# Notebook: a nanobody against an Rrf2 family transcriptional regulator

The target is an Rrf2 family transcriptional regulator from Gammaproteobacteria bacterium RBG_16_57_12; the sequence shown may be one domain of it.

Target: MISQTGKHALHVLGYLAENPDKCISGQDIAKAIDVPANYLGKILNQLAKHGFVDSRKGWGGGFTIMESAMHRPISEVLDMIQGPTATQKKECAFGLGECNDDQPCPLHVFYKPVRALYEDMLKNVTIGQLSLKRK

Starting nanobody, numbered sequentially along the chain: QVQLQESGGGLVQAGGSLRLSCAGSGRISVGTIMAWFRQAPGKEREFVSSISWSGGKTVYRDSVKGRFTIARDNAANAVYLQMNSLKPEDTAVYYCAAFDVLEDELYWGQGTQVTVSS

Predicted starting complex, target first:
């Protein structure tokens, strides 16, 4: 289950992965993924702290994706941002509280049979592979 | 926008086989899960099978295990459902579905009719 903050982190990394040699400002990243710059600053700082991006300060500074991060699964980003996704309490994907067989949410029938594939996808898709995604 | 187009449905005798295809158009993100659902007249839509983006993991409804096989071809943006040993109970409209986890989007095809006569 990917939170909104987790999705924004993946969009940041996907955008940087498309331009792996470029140093891109936080404001340009925020503009590219259509997210407020102040909100994104917290995400970028967490990504830098945990070695997914390199940050440069000063005029003309910004963020560059770490080459080592390109090969890491997206589950590592999401675990850092929102905690373990595959082993945590069952939560509704749409934020409607806890979802399980005893207290199913309206979308439970859709998600139950594909949840294992969802979790497998998070462990097997790498950050570098996000660069193949385009509108 | 992603569009899904099913084909391969039709009328078949019990014990026969059909192969359904679902072709995706537009940009389908890495990590998209593909699935088949079906809906019989007067019943709710039910899960049939799903396959991970890598193709390494599949899930089947218990009543179709051993008879149906799901496969995908990422180069063609396609998913297939091989249906063997068909039973009248398999009669339904079969829907292809794609769940784009990264965009949080669920797409449905128009459906293809499968009719199994005794």
């Amino acid at each position: 289950m990917i939170s909104q903050t987790g999705k924004h982190a993946l969009h940041v990394l996907g955008y940087l992965a498309e331009n792996p040699d470029k140093c891109i400002s936080g404001q340009d990243i925020a503009k590219a993924i259509d997210v407020p710059a102040n909100y994104l600053g917290k995400i970028l700082n967490q990504l830098a702290k945990h070695g997914f991006v390199d940050s440069r300060k000063g005029w003309g500074g910004g963020f560059t994706i770490m080459e080592s991060a390109m090969h890491r699964p997206i589950s590592e980003v999401l675990d850092m941002i929102q905690g373990p996704t595959a082993t945590q309490k069952k939560e509704c994907a749409f934020g409607l509280g806890e979802c399980n067989d005893d207290q199913p949410c309206p979308l439970h029938v859709f998600y139950k049979p594909v949840r294992a594939l969802y979790e497998d996808m998070l462990k097997n898709v790498t950050i570098g592979q996000l660069s193949l995604k385009r509108k | 926008q992603v569009q899904l187009q099913e084909s391969g449905g039709g009328l078949v005798q019990a014990g026969g086989s059909l192969r359904l295809s679902c072709a995706g158009s537009g940009r389908i993100s890495v990590g998209t899960i593909m699935a088949w659902f079906r809906q019989a007249p007067g019943k709710e839509r039910e899960f049939v099978s799903s396959i991970s983006w890598s193709g390494g993991k599949t899930v089947y409804r218990d009543s179709v295990k051993g008879r149906f096989t799901i496969a995908r071809d990422n180069a063609a943006n396609a998913v297939y459902l091989q249906m063997n040993s068909l039973k009248p109970e398999d009669t339904a409209v079969y829907y292809c579905a794609a769940f784009d986890v990264l965009e949080d989007e669920l797409y449905w095809g128009q459906g293809t009719q499968v009719t199994v006569s005794s």

Every structure and every binding outcome here is computed, not measured, and would need an experiment to confirm it.

## Round 1: I33N

The swap is I33N, in CDR1 of the binder. The I33N variant is predicted to engage the target less strongly than the reference does, so the starting design remains the reference. The swap replaces a greasy, branched side chain with a polar amide. The modelling cannot settle how the binder sits on the target with either residue, so there are no reliable contacts to compare. The loss of nonpolar surface may matter, but the structures cannot show it.

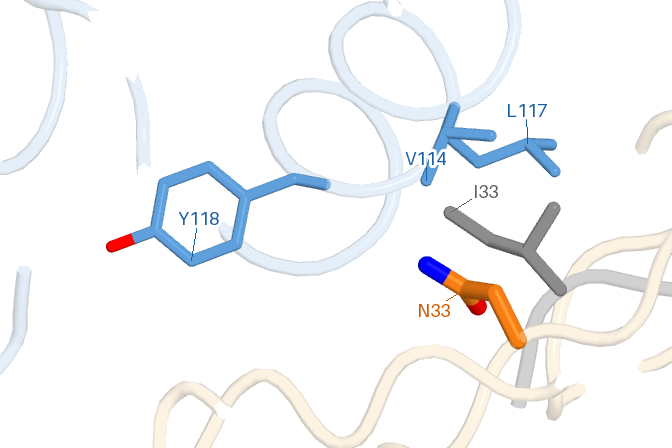
Close-up of I33N, with the old side chain in gray, the new one in orange and the target's Val114, Leu117 and Tyr118 in blue. Dashes in these pictures mark polar contacts in a single prediction; the description keeps to bonds found in a majority of the models.

## Round 2: T32Y

Next to it in CDR1, the swap is T32Y. What T32Y does, basically, is boost predicted binding, and the variant becomes the reference. Threonine is small and carries a hydroxyl; tyrosine adds a large aromatic ring. The starting pose is too uncertain to say what Thr32 does, and in the new model Tyr32 makes no lasting contact with the target. The gain therefore has no direct explanation at this position, and any benefit of the ring would have to be indirect.

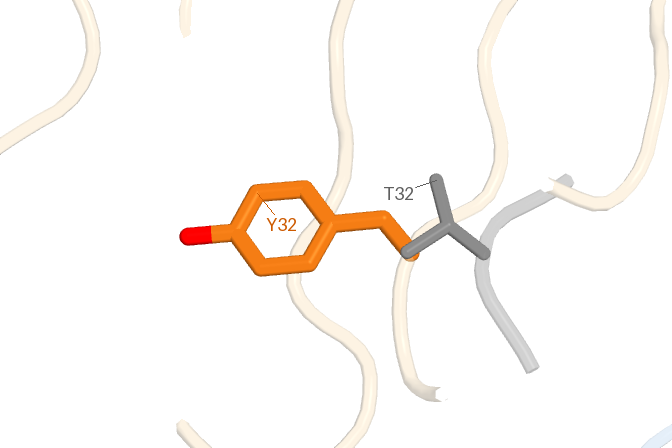
Close-up of T32Y, with no target residue close enough to be drawn.

## Round 3: S50A

The swap is S50A, in CDR2. If S50A is tested, it should come out well ahead of the reference: the predicted gain is large, and the variant takes over as the reference. Ser50 only grazes the target's Leu117. Ala50 is still a light neighbor, now touching both Val114 and Leu117, while the binder's Phe99, in CDR3, gains packing against the target's Phe110. A likely reason is that losing a hydroxyl suits a spot facing nonpolar target side chains.

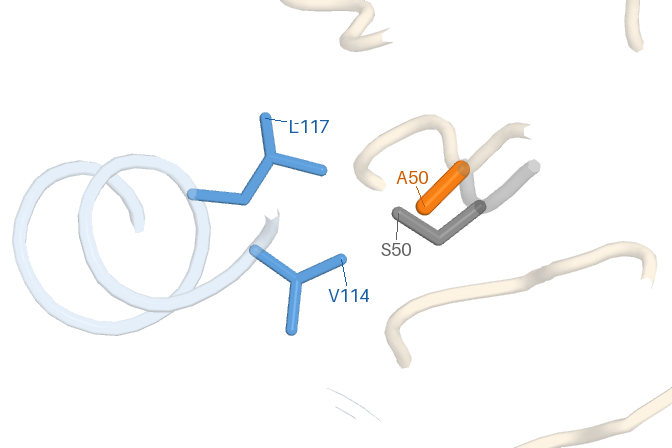
Close-up of S50A beside the target's Val114 and Leu117.

## Round 4: A50Y

The same CDR2 position changes again, this time by A50Y. Were the binder to take on A50Y, the expected result would be a large loss of binding. The reference keeps Ala50. That alanine sits lightly against the target's Val114 and Leu117; with Tyr50 in its place, the model no longer finds a pose it can trust. Size is the probable problem, since a bulky ring has to fit where a single methyl group sat, though without a dependable pose this stays an inference.

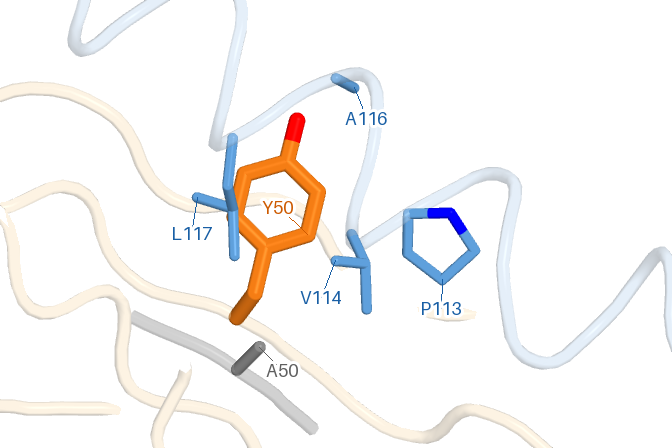
Close-up of A50Y with the target's Pro113, Val114, Ala116 and Leu117.

## Round 5: E103D

The swap is E103D, in CDR3, which keeps the negative charge but shortens the side chain. E103D vs. the reference (predicted binding): a tie, so the reference does not change. Glu103 hydrogen-bonds to the target's His11. Asp103 keeps that bond and adds a salt bridge with the target's Lys133, while the binder's Arg27, in CDR1, loses its hydrogen bond to the backbone of the target's Lys135. Keeping the acid probably preserves what matters here, and the new salt bridge brings no visible predicted advantage.

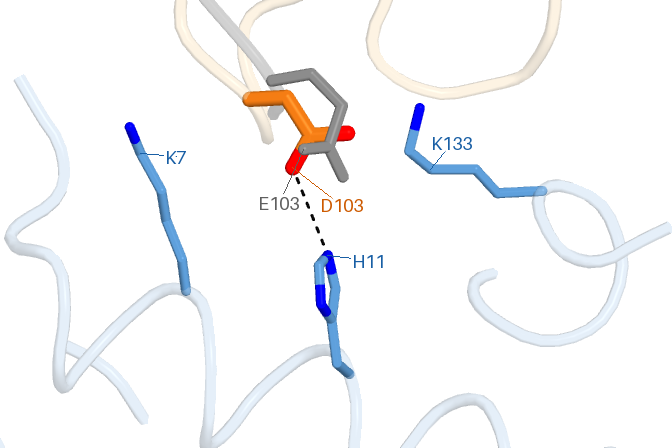
Close-up of E103D with the target's Lys7, His11 and Lys133.

## Round 6: V30I

The swap is V30I, in CDR1, which adds one methylene group to a nonpolar side chain. The V30I variant is predicted to engage the target as strongly as the reference does, and the reference stays put. Val30 packs against the target's Val125 and Gln129, and Ile30 does the same. Elsewhere, the binder's Arg27 loses both its hydrogen bond to the backbone of Lys135 and its packing on that residue. The two side chains are so alike that similar behavior is unsurprising.

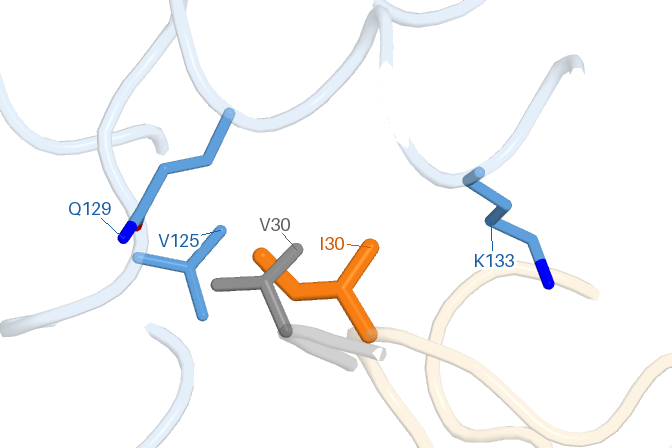
Close-up of V30I with the target's Val125, Gln129 and Lys133.

## Round 7: R27T

The swap is R27T, in CDR1, trading a long, positively charged side chain for a short, neutral one. What R27T does, basically, is leave predicted binding as it was, and the reference keeps Arg27. That arginine hydrogen-bonds to the backbone of the target's Lys135 and packs against the same residue; Thr27 merely brushes it. The binder's Phe99 also loses its packing on Phe110. Since the prediction holds level anyway, Arg27's contacts with the end of the target chain probably contribute little.

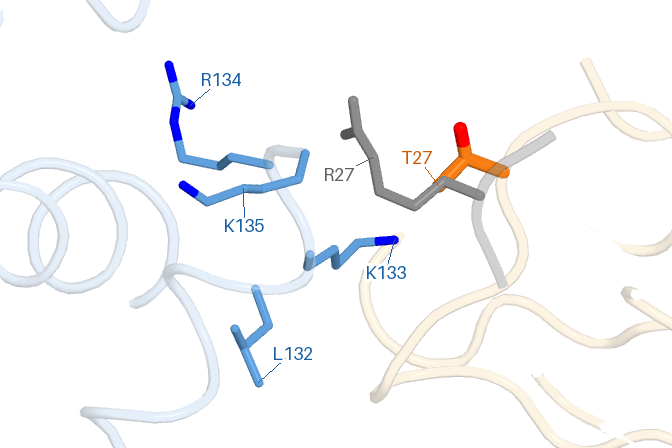
Close-up of R27T with the target's Leu132, Lys133, Arg134 and Lys135.

## Round 8: G55N

The swap is G55N, in CDR2, which puts an amide side chain where there was none. If G55N is tested, it should come out ahead of the reference, and it becomes the new reference. Gly55 has no steady contact with the target, whereas Asn55 hydrogen-bonds to the target's Asp120. The binder's Ile33 also gains packing on Val114, while its Lys57 gives up packing on Leu117. The likeliest reason is the new polar partner for Asp120, which glycine, lacking a side chain, could not supply.

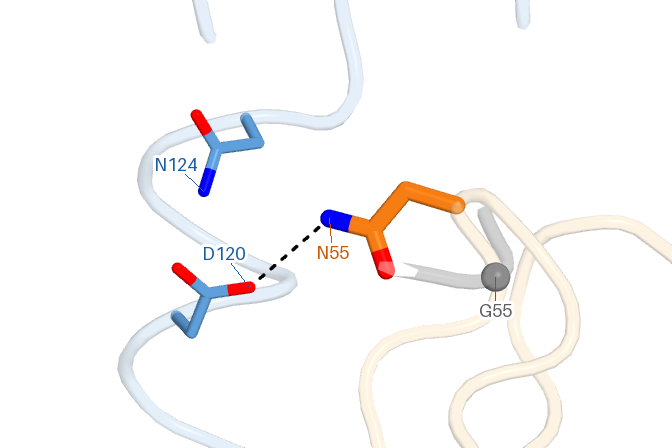
Close-up of G55N with the target's Asp120 and Asn124.

## Round 9: R27I

Position 27 in CDR1 is swapped again, now by R27I, from a charged side chain to a greasy one. Were the binder to take on R27I, the expected result would be no change in binding, and the reference stays as it is. In the current model Arg27 has no steady contact with the target, and neither does Ile27. With nothing lost and nothing gained at this edge, a level prediction makes sense.

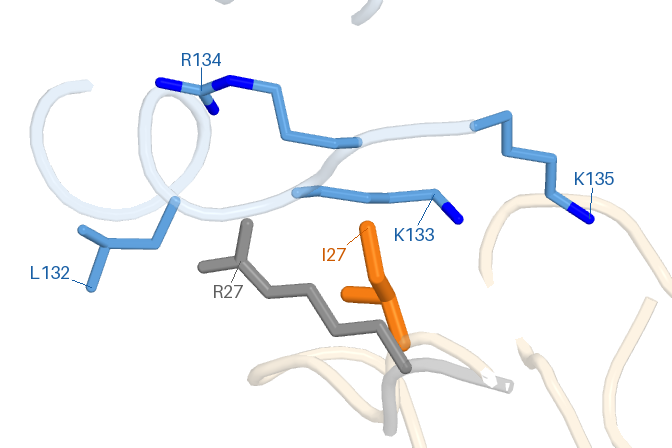
Close-up of R27I with the target's Leu132, Lys133, Arg134 and Lys135.

## Round 10: A50S

The swap is A50S, in CDR2, which restores the hydroxyl at position 50. A50S vs. the reference (predicted binding): advantage to the reference, which therefore keeps Ala50. Both residues lightly touch the target's Val114 and Leu117, so the local contacts look the same. In CDR3, however, the binder's Asp100 loses a salt bridge with the target's Lys133, and Leu102 loses its packing on that lysine. A polar group facing two nonpolar side chains is a plausible cost.

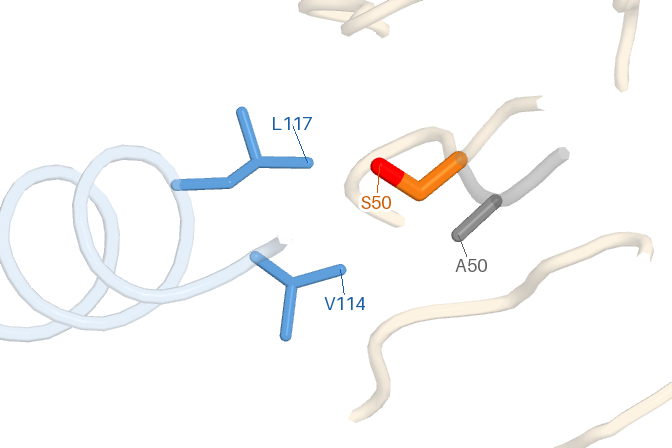
Close-up of A50S beside the target's Val114 and Leu117.

## Round 11: D100N

The swap is D100N, in CDR3, which removes a negative charge while barely changing the shape. The D100N variant is predicted to engage the target as strongly as the reference does, so nothing is carried forward. Asp100 forms a salt bridge with the target's Lys133; Asn100 makes no steady contact, and the binder's Leu102 stops packing on Lys133 too. These are the same two losses that accompany A50S, yet here they cost nothing in the prediction. The salt bridge to Lys133 probably carries little weight.

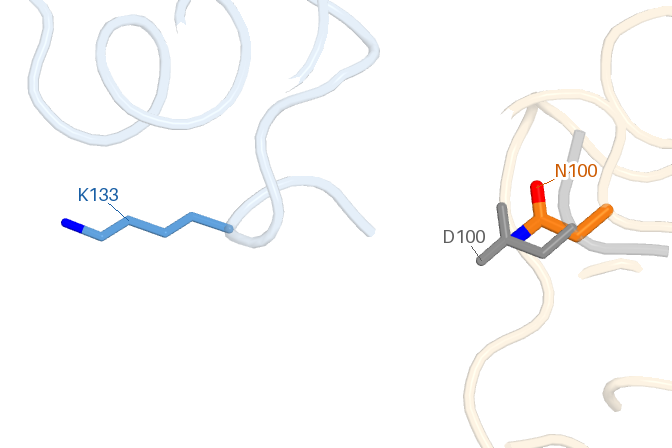
Close-up of D100N with the target's Lys133.

## Round 12: L102I

The swap is L102I, in CDR3, exchanging one nonpolar side chain for another of the same size but different branching. What L102I does, basically, is leave predicted binding unchanged, and the reference keeps Leu102. Leu102 packs on the target's Lys133; Ile102 does so as well and also reaches Leu10. The extra nonpolar contact does not move the prediction, perhaps because the two side chains offer nearly the same greasy surface.

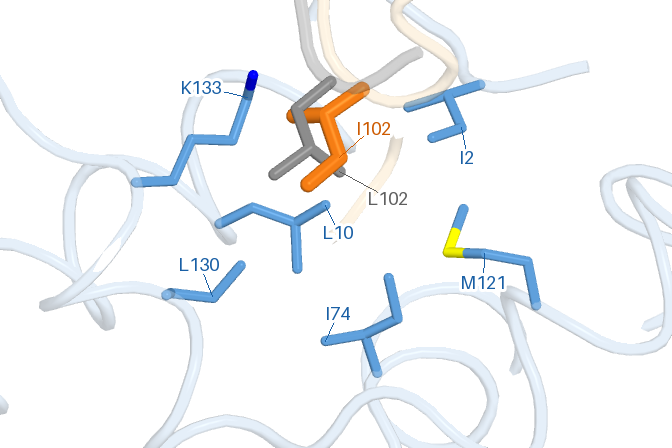
Close-up of L102I with the target's Ile2, Leu10, Ile74, Met121, Leu130 and Lys133.

## Round 13: F99L and D104S

Two CDR3 swaps are made together, F99L and D104S. If the pair is tested, it should come out level with the reference, which stays in place. Phe99 packs on the target's Tyr118, while Leu99 packs on Phe94 instead. Asp104 packs on Met1 and Lys7 and forms a salt bridge with Lys7; Ser104 only skims Ile2 and Lys7. The pair suggests that this salt bridge is not essential, but one swap could be masking the other.

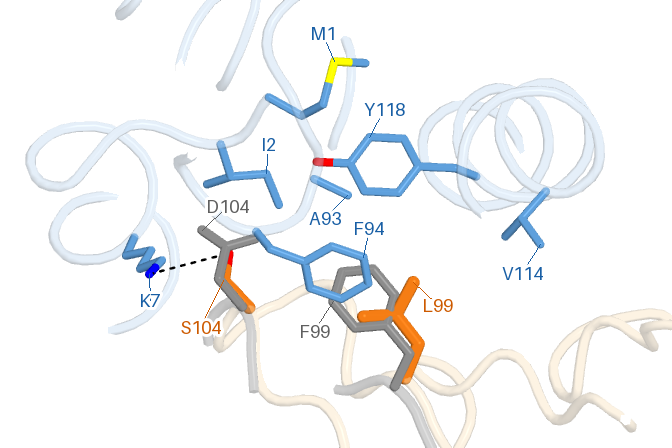
Close-up of F99L and D104S with the target's Met1, Ile2, Lys7, Ala93, Phe94, Val114 and Tyr118.

## Round 14: L106W

The swap is L106W, in CDR3, giving a much larger aromatic side chain. Were the binder to take on L106W, the expected result would be no change in binding, and Leu106 stays in the reference. Leu106 has no steady contact with the target here. Trp106 makes light contact with Phe110 and Val114, while the binder's Asp104 loses its salt bridge with Lys7. The added bulk seems to touch the nonpolar surface too lightly to count for much.

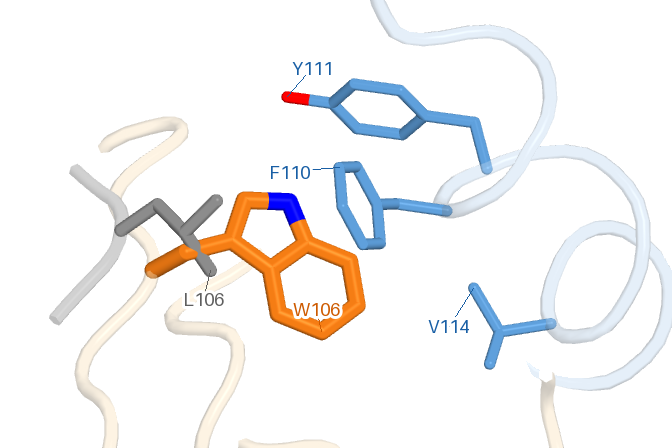
Close-up of L106W with the target's Phe110, Tyr111 and Val114.

## Round 15: G31L and D104S

Two swaps come together, G31L in CDR1 and D104S in CDR3. G31L with D104S vs. the reference (predicted binding): advantage to the variant, which becomes the reference. Gly31 barely meets the target's Met121, but Leu31 packs on Ile74, Met121, Val125 and Leu130. Asp104 gives up its packing on Met1 and Lys7 and its salt bridge with Lys7; Ser104 packs on Phe94.

Other CDR3 contacts shift as well. The binder's Phe99 gains Phe94, and Leu102 trades Lys133 for Lys7 and Leu10, while Asp100 loses its salt bridge with Lys133. Leu31's new nonpolar packing is an attractive explanation, but G31L is never tried alone, so the credit belongs to the pair.

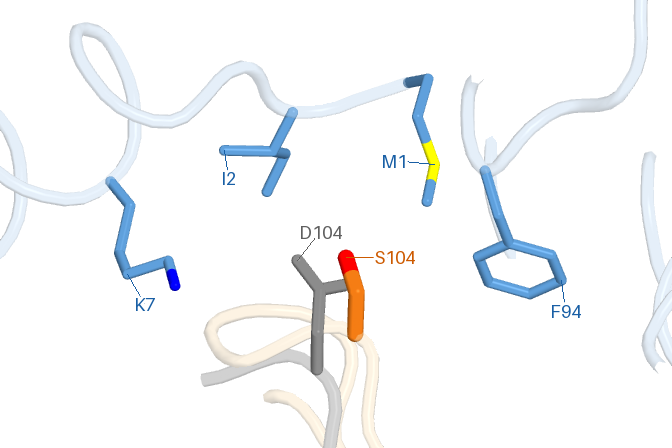
Close-up of D104S with the target's Met1, Ile2, Lys7 and Phe94.

## Round 16: R27D

The swap is R27D, in CDR1, reversing the charge at position 27. The R27D variant is predicted to engage the target as strongly as the reference does, and the reference is unchanged. Arg27 now hydrogen-bonds to the backbone of the target's Leu132 and packs on that residue; Asp27 only brushes Arg134. As with threonine and isoleucine, the prediction does not respond, so this position probably sits where side-chain chemistry matters little.

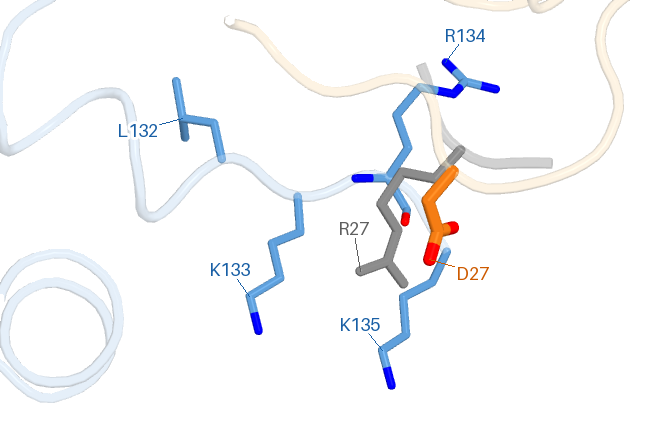
Close-up of R27D with the target's Leu132, Lys133, Arg134 and Lys135.

## Round 17: Y32A and K57I

Two swaps are combined, Y32A in CDR1 and K57I in CDR2. What the pair does, basically, is reduce predicted binding, so the reference keeps Tyr32 and Lys57. Tyr32 and Ala32 both touch the target's Met121 only lightly. Lys57 packs on Asp120 and forms a salt bridge with it, while Ile57 packs on Leu117 instead. Arg27 also loses its hydrogen bond to the backbone of Leu132. Losing the charge pair with Asp120 is a reasonable suspect, but the two swaps are not separated.

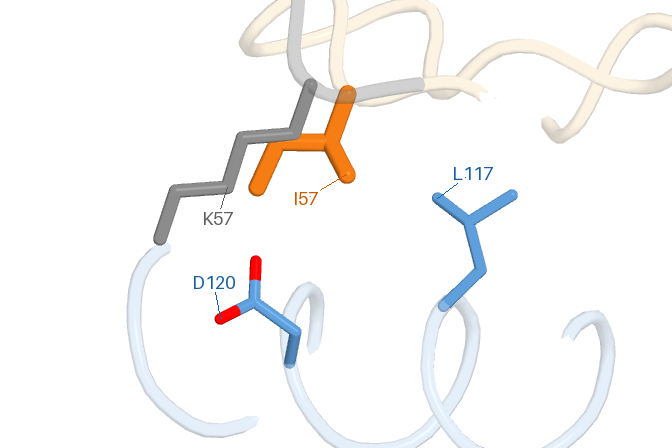
Close-up of K57I with the target's Leu117 and Asp120.

## Round 18: V101D

The swap is V101D, in CDR3, putting a negative charge in place of a nonpolar side chain. If V101D is tested, it should come out behind the reference, which keeps Val101. Val101 packs on the target's Tyr118 and Met121. Asp101 packs on Met1 and Tyr118, forms a salt bridge with Lys7, and hydrogen-bonds to Tyr118 and to the backbone of Ile2; its own backbone also hydrogen-bonds to Lys7. Ser104 gains a hydrogen bond to Lys7.

Against that, Met121 loses its valine partner, Phe99 stops packing on Tyr118, and Glu103 loses a salt bridge with Lys7. The new polar contacts apparently do not repay the lost nonpolar packing.

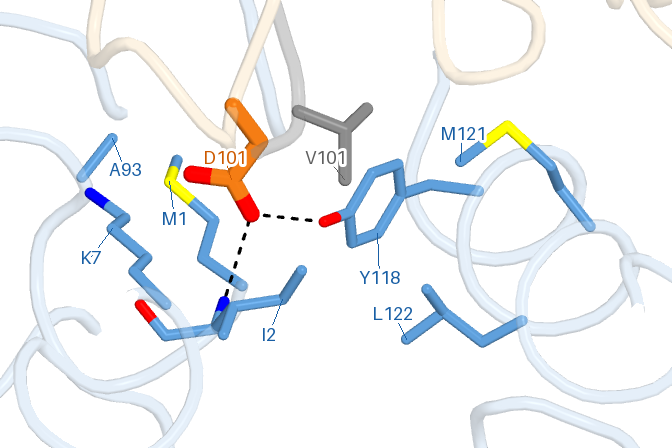
Close-up of V101D with the target's Met1, Ile2, Lys7, Ala93, Tyr118, Met121 and Leu122.

## The design that comes out on top

The best design overall is the reference set in round 15. It carries G31L, T32Y, S50A, G55N and D104S, and its predicted binding is far better than the starting design's. Its modelled pose is also a confident one, which the starting design lacks.

Final nanobody: QVQLQESGGGLVQAGGSLRLSCAGSGRISVLYIMAWFRQAPGKEREFVSAISWSNGKTVYRDSVKGRFTIARDNAANAVYLQMNSLKPEDTAVYYCAAFDVLESELYWGQGTQVTVSS

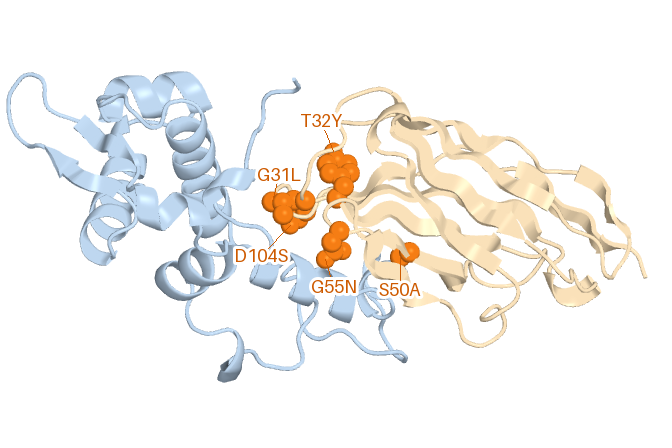
The whole final complex, with the target in pale blue, the binder in pale orange and the side chains that differ from the start as orange spheres.

## What this target wants from a binder

The predictions favor a mostly nonpolar interface with a few well-placed polar contacts. In the final model, the binder's Leu31, Ile33, Phe99, Val101 and Leu102 cover greasy parts of the target that include Leu10, Ile74, Phe94, Phe110, Val114, Leu117, Tyr118 and Met121. Nonpolar side chains suit these positions. Isoleucine does as well as leucine at 102, while a charge at 101 is predicted to hurt even when it finds polar partners.

Position 50 gives the clearest lesson. It wants something small and nonpolar: alanine is predicted to beat both serine and tyrosine, with tyrosine much the worst.

Around the target's Asp120, the predictions favor a side chain that can answer an acid. Asn55 does this with a hydrogen bond, and Lys57 with a salt bridge, although the case for Lys57 rests on a paired swap. On the other side, an acid at 103 suits Lys7 and His11, and aspartate is predicted to serve as well as glutamate.

Some contacts look better than they perform. The salt bridge from Asp100 to Lys133 can go at no predicted cost, and position 27 tolerates arginine, threonine, isoleucine and aspartate alike. Tyrosine at 32 is favored over threonine, for reasons the contacts do not reveal. Leucine at 31 and serine at 104 are favored as a pair, with their separate shares unknown.

What to avoid, then, is bulk or a hydroxyl at position 50, a charge at position 101, and counting on a salt bridge simply because one can form.